A minibinder against the helical surface of EsiB

The binder covered a largely helical surface of EsiB, a bacterial secretory immunoglobulin A-binding protein. Leucines and aromatic rings formed nonpolar patches there, with several arginines around and between them.

The target sequence was: MQMPSDDSLARRIESLRFAAEDGHVESMFLLGTAYAQGKGVPRDDALAARWFHQAARKGHARARTSLAYLYSVGRGVRRDPVLAYVLLSQAVAEGDPLARDLIVRLRRCLTPQQLKEAEKRVAKQLAGTR

The starting minibinder, 87 residues long, was: MSSSSDSEDDELAELLARRFGIRSPEALRAALRFARRYRARGRRDGDDDDELVRAFLRGVVEQLLYFQPEEPSSQAIEDVIDRALAA

Here is the predicted structure of the unmutated complex.
Amino acid sequence: MQMPSDDSLARRIESLRFAAEDGHVESMFLLGTAYAQGKGVPRDDALAARWFHQAARKGHARARTSLAYLYSVGRGVRRDPVLAYVLLSQAVAEGDPLARDLIVRLRRCLTPQQLKEAEKRVAKQLAGTR
Amino acid sequence: MSSSSDSEDDELAELLARRFGIRSPEALRAALRFARRYRARGRRDGDDDDELVRAFLRGVVEQLLYFQPEEPSSQAIEDVIDRALAA
């Protein structure tokens, strides 16, 4: 079947969707990015967050950073800067340099109580891994 | 692997980090290298991934500019992405 060239983005999105549903982590991340930016699909921040979450569960550090960003600004999810901090801390441990920059900026926007809570949750996660 | 492409990504990442007050160019450098490789793979397969790559780069730039005192215009962000993709 021959397709016009302007249909190529639609085919790429459908290919990403198929691969993501089949468990391909990079495709989950890129599909999330497409929804977050409205490229090839109408922008849908809730769907972006869902795909980033799936990729993050499978160890995709950049997806975890992107999910944390959505929580920090309240896009597609209820704003939760404490959870965003916890997610960024995990992404830093996973080696994402973007998370390293972003966690510093987020810290400046947390109240002392929020930071204390966030660091307590991070410490609890580390204790749970032994 | 050609070192000239990596050198251009490094140089661009340093320039953009300074221009936008970004503390570490490492994130930009990693993003630019991913974008270049993903675009090249797509072109070998007959895919035009430029729009997906732009979405990725815009996401990285938006996140790196988080909490800046002055938000850059959408055009300024697109100009950065255009320069990154022209290399």

All structures and effects on binding were computed, and none was tested by experiment.

At the start, the binder's second and third helices lay across the site. The loop between them offered aspartates to target R12, and the loop after them brought aromatic rings to target Y69 and L106.

The first trial, A30→S + G59→S, raised predicted binding. Binder A30 had only grazed target P97, whereas serine formed a hydrogen bond with target R62. Binder S59 rested against target Q37, which glycine had scarcely reached. Small hydroxyl side chains seemed to suit these polar neighbors, and both were kept.

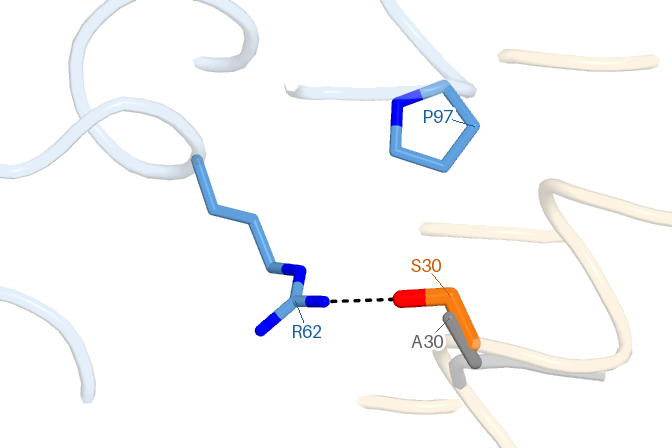
Binder A30→S near target R62 and P97, with the old side chain gray, the new one orange and target residues blue. Only one of the repeated predictions is pictured each time, with dashes for its possible hydrogen bonds; the text counts only contacts that most of the models share.

F56→K + Q68→Y made predicted binding much weaker. Binder F56 had lain against target F29 and R62, while binder Q68 was peripheral. The variant could not be placed reliably and was dropped. Replacing a ring with a positive charge beside an arginine was a plausible cause.

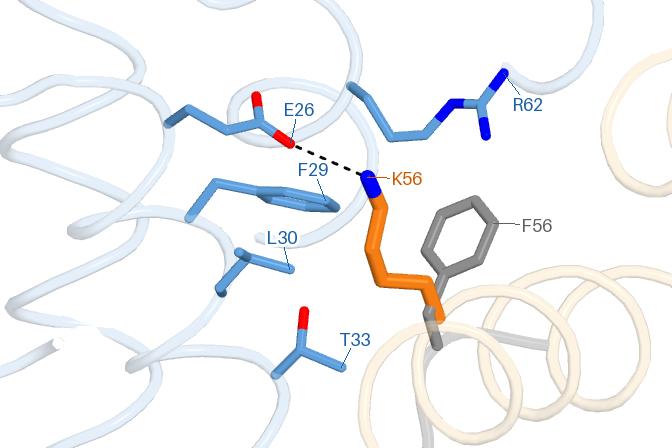
Binder F56→K with target F29, L30 and R62.

The computed outcome for L52→I + Q63→N + Y66→F + F67→I, against the best design so far, was a large loss. Binder L52 had touched target R12 and L16, and the other three had covered a patch including target Y69, L98 and L106. No dependable complex emerged, and the damage could not be traced to any one substitution.

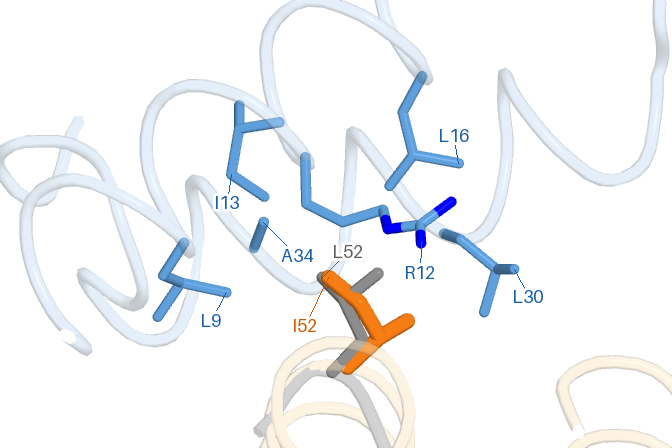
Binder L52→I with target R12, L16 and L30.

With A55→Q + E62→T + Q63→Y + L64→H, the binder was expected to bind far less avidly. Binder A55 and E62 had met target Q37, while binder Q63 and L64 had covered target L98. Larger side chains may have crowded this helix face, but the new arrangement was too uncertain to tell.

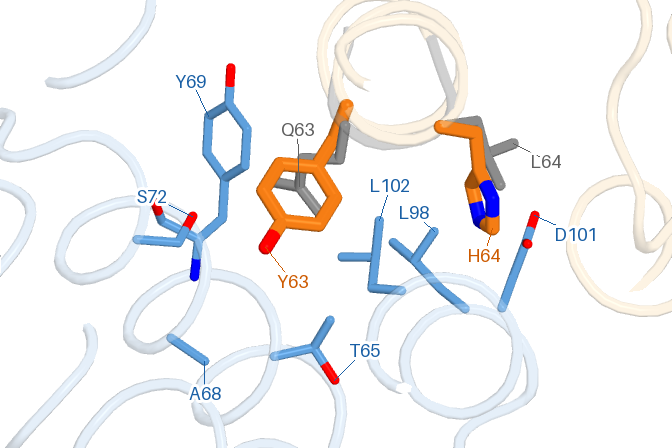
Binder Q63→Y + L64→H, laid onto the earlier pose, near target Y69, L98 and D101.

In the trial of E26→H + R58→K, predicted binding fell sharply. Binder H26 still touched target P97 but lacked the glutamate's salt bridge to target R100, and binder K58 retained little of the arginine's contact with target Q37. Either loss could have contributed.

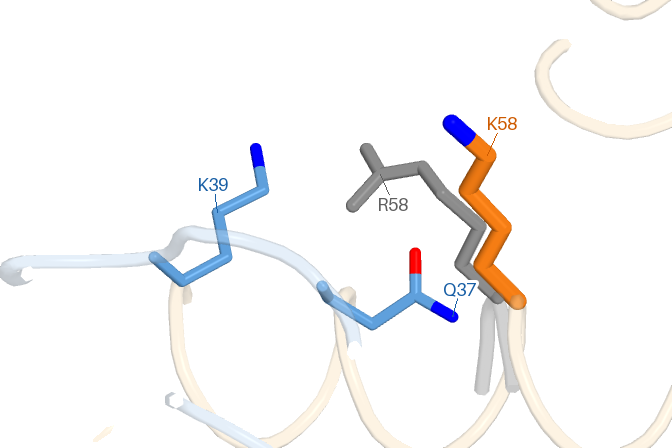
Binder R58→K beside target Q37 and K39.

S7→R + Y66→A made modelled binding stronger. Binder position 7 had no lasting contact before or after. Binder A66 still touched target Y69 and gained a backbone hydrogen bond to target R105. Binder F67 now reached target S72 and V73, suggesting that removing one ring let its neighbor settle. Both substitutions were carried forward.

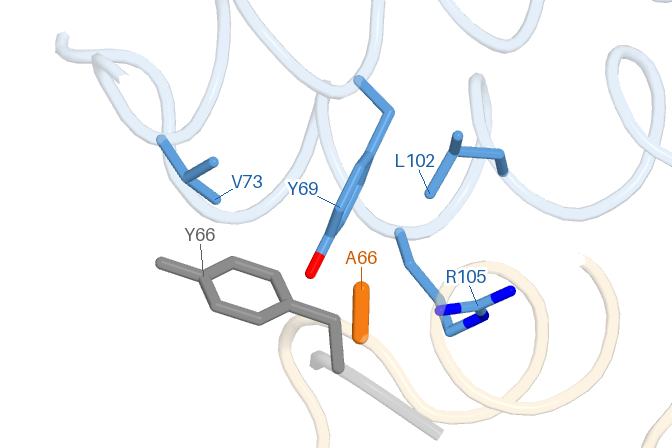
Binder Y66→A with target Y69, V73 and R105.

For A27→F + A31→L, the predicted outcome was a large loss. Binder F27 kept target L98 but left P97, and binder L31 lost the alanine's faint contact with target R62. The hydrogen bond from binder S30 also vanished, as though the added bulk had displaced the second helix.

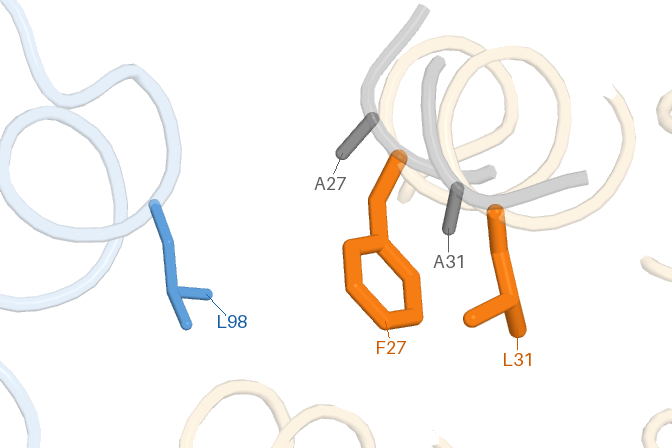
Binder A27→F + A31→L near target L98, with the old binder laid onto the new pose.

With E51→Y + L52→D, the binder was expected to bind less avidly. Binder Y51 reached target M3 and P4 but gave up a salt bridge to target K39. Binder D52 stayed beside target R12 while losing target L16, probably because a carboxylate was a poor partner for leucine.

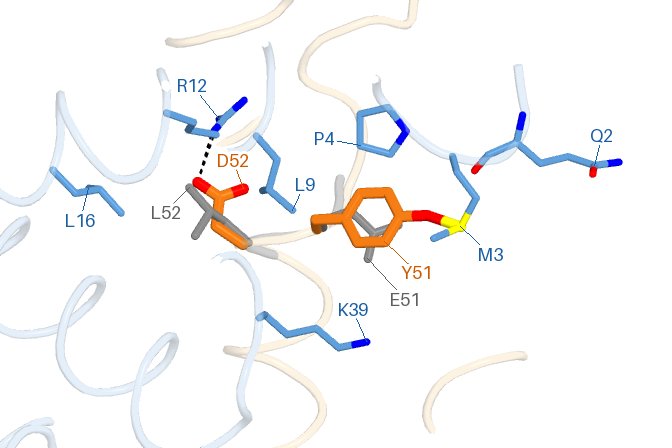
Binder E51→Y + L52→D with target M3, R12, L16 and K39.

After Y38→K + R41→W + R58→E + E62→A, computed binding went down. Binder K38 and E58 formed salt bridges to target E26 and K39, respectively, but those from binder R41 and E62 to target E26 and R75 disappeared. The lysine also replaced a hydrogen bond to target R12 with a nearby like charge. The new pairs apparently did not cover these costs.

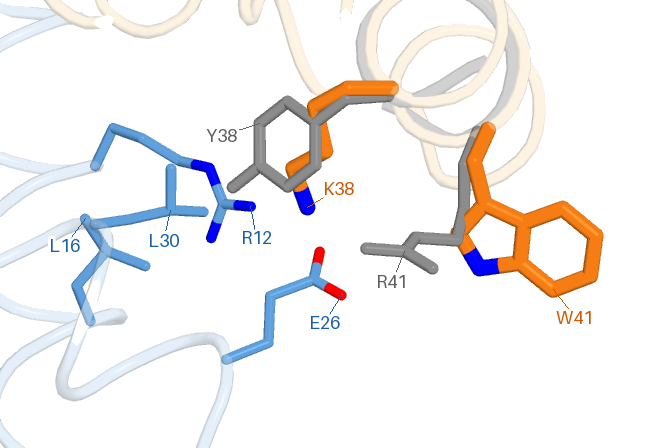
Binder Y38→K + R41→W with target R12, E26 and L30.

F20→L + L52→I + V60→R + Q68→D strengthened predicted binding. Where valine had only brushed target L98, binder R60 lay against it and formed a salt bridge to target D96, perhaps offsetting repulsion from target R62. Binder I52 added target L30 to its contacts. Binder positions 20 and 68 had little or no target contact. No substitution was tested alone, and all four were kept.

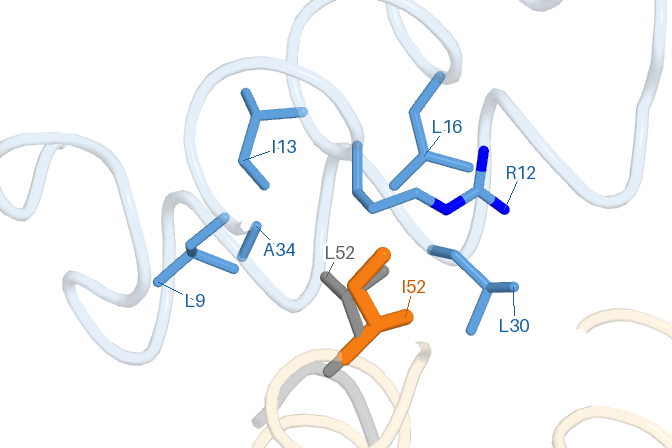
Binder L52→I among target R12, L16 and L30.

The modelled outcome for S30→T + D47→W + D49→E + L64→E, against the best design so far, was a large loss. Binder S30 had engaged target R62, the aspartates target R12, and binder L64 target L98. A charge against that leucine may have been costly, although no trustworthy arrangement was found.

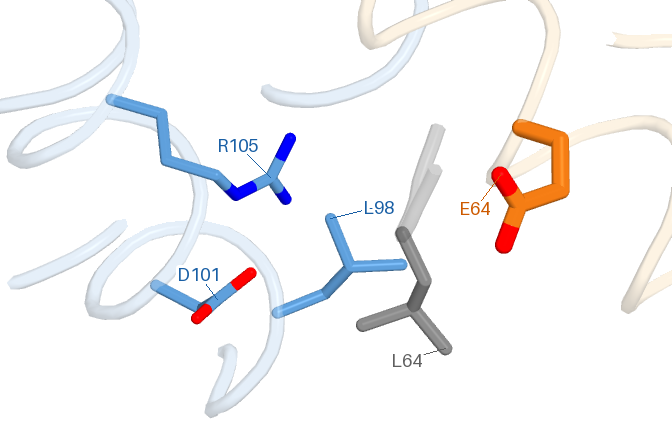
Binder L64→E, laid onto the earlier pose, near target L98, D101 and R105.

With A55→I + R60→Y + Q63→M + L65→K, the binder was predicted to hold less tightly. Binder I55 gained target L9 and T33, while binder K65 remained peripheral. However, binder Y60 lacked the salt bridge to target D96, and binder M63 lost hydrogen bonds to target S66 and R105. Extra packing seemed a poor exchange for these polar bonds.

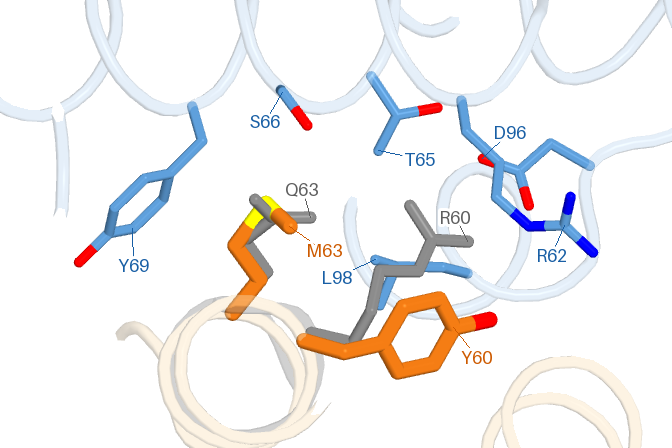
Binder Q63→M + R60→Y with target S66, D96 and L98.

In the trial of F56→D + E70→D, predicted binding declined. Binder F56 had covered target F29, L30 and R62, whereas aspartate hardly reached the surface. Binder position 70 had no lasting contact either way. Together with the earlier lysine variant, this suggested that position 56 needed nonpolar bulk.

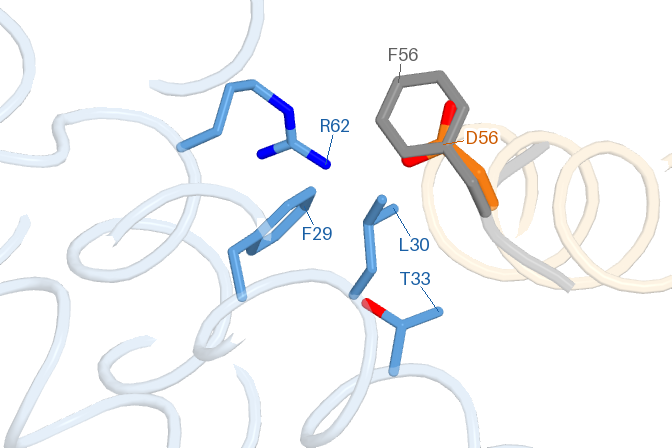
Binder F56→D with target F29, L30, T33 and R62.

S5→E + G42→S made essentially no difference to computed binding. Neither binder position held a lasting target contact before or after, and the pair was not kept.

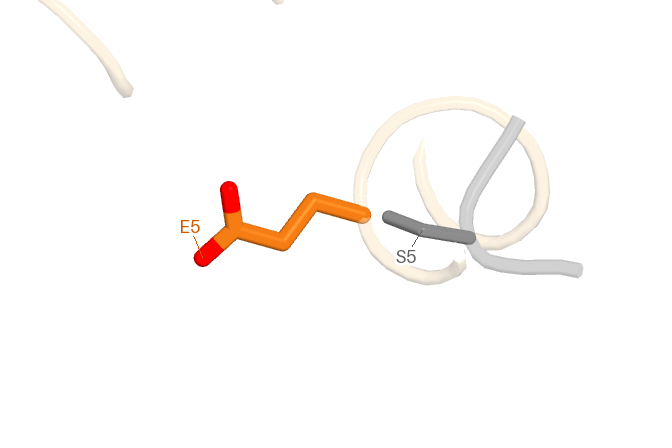
Binder S5→E, with no target residue close enough to be drawn.

For A66→E + F67→W, the predicted outcome was a loss. Binder E66 gained a hydrogen bond to target Y69 and touched target V73, which binder W67 no longer reached. This resembled the earlier arrangement with tyrosine at binder position 66, hinting that a larger residue there competed with the neighboring ring.

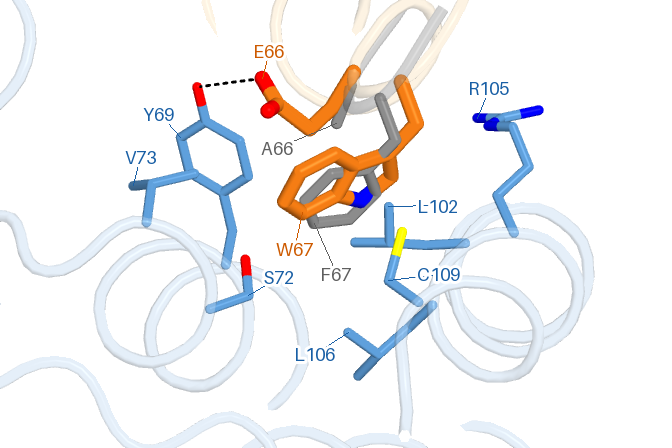
Binder A66→E + F67→W with target Y69, V73 and L106.

With D47→Y + D49→Q, the binder was expected to bind about as before. Both salt bridges to target R12 disappeared, although binder Q49 formed a hydrogen bond to it. These loop charges appeared dispensable, and the best design so far stayed unchanged.

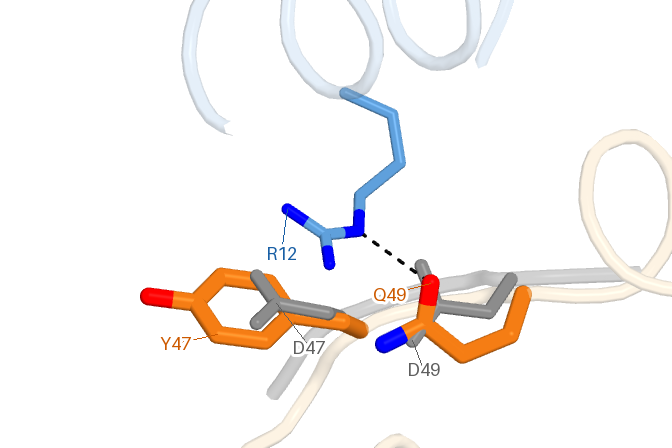
Binder D47→Y + D49→Q beside target R12.

The overall best design carried S7→R + F20→L + A30→S + L52→I + G59→S + V60→R + Y66→A + Q68→D. Its interface was modelled with confidence, and its predicted binding was far better than at the start.

Its sequence was: MSSSSDREDDELAELLARRLGIRSPEALRSALRFARRYRARGRRDGDDDDEIVRAFLRSRVEQLLAFDPEEPSSQAIEDVIDRALAA

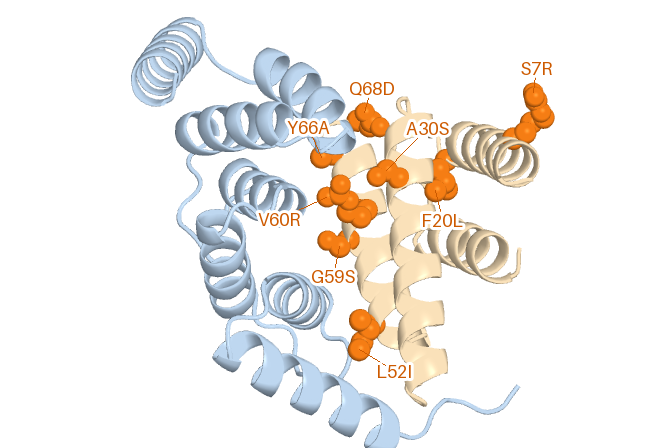
The whole final complex, with the target pale blue, the binder pale orange and side chains that differ from the start as orange spheres.

The predictions favored nonpolar binder anchors: I52 against target L16 and L30, F56 against target F29, L64 against target L98, and F67 against target V73, L102 and L106. Around them, they favored polar partners: binder S30 for target R62, binder R60 for target D96, binder E62 for target Q37 and R75, and binder Q63 for target S66. Because substitutions came in groups, these preferences remained inferences. They argued for keeping binder positions 27, 31 and 66 small, avoiding charges at binder positions 52, 56 and 64, and not trading the third helix's polar bonds for bulk.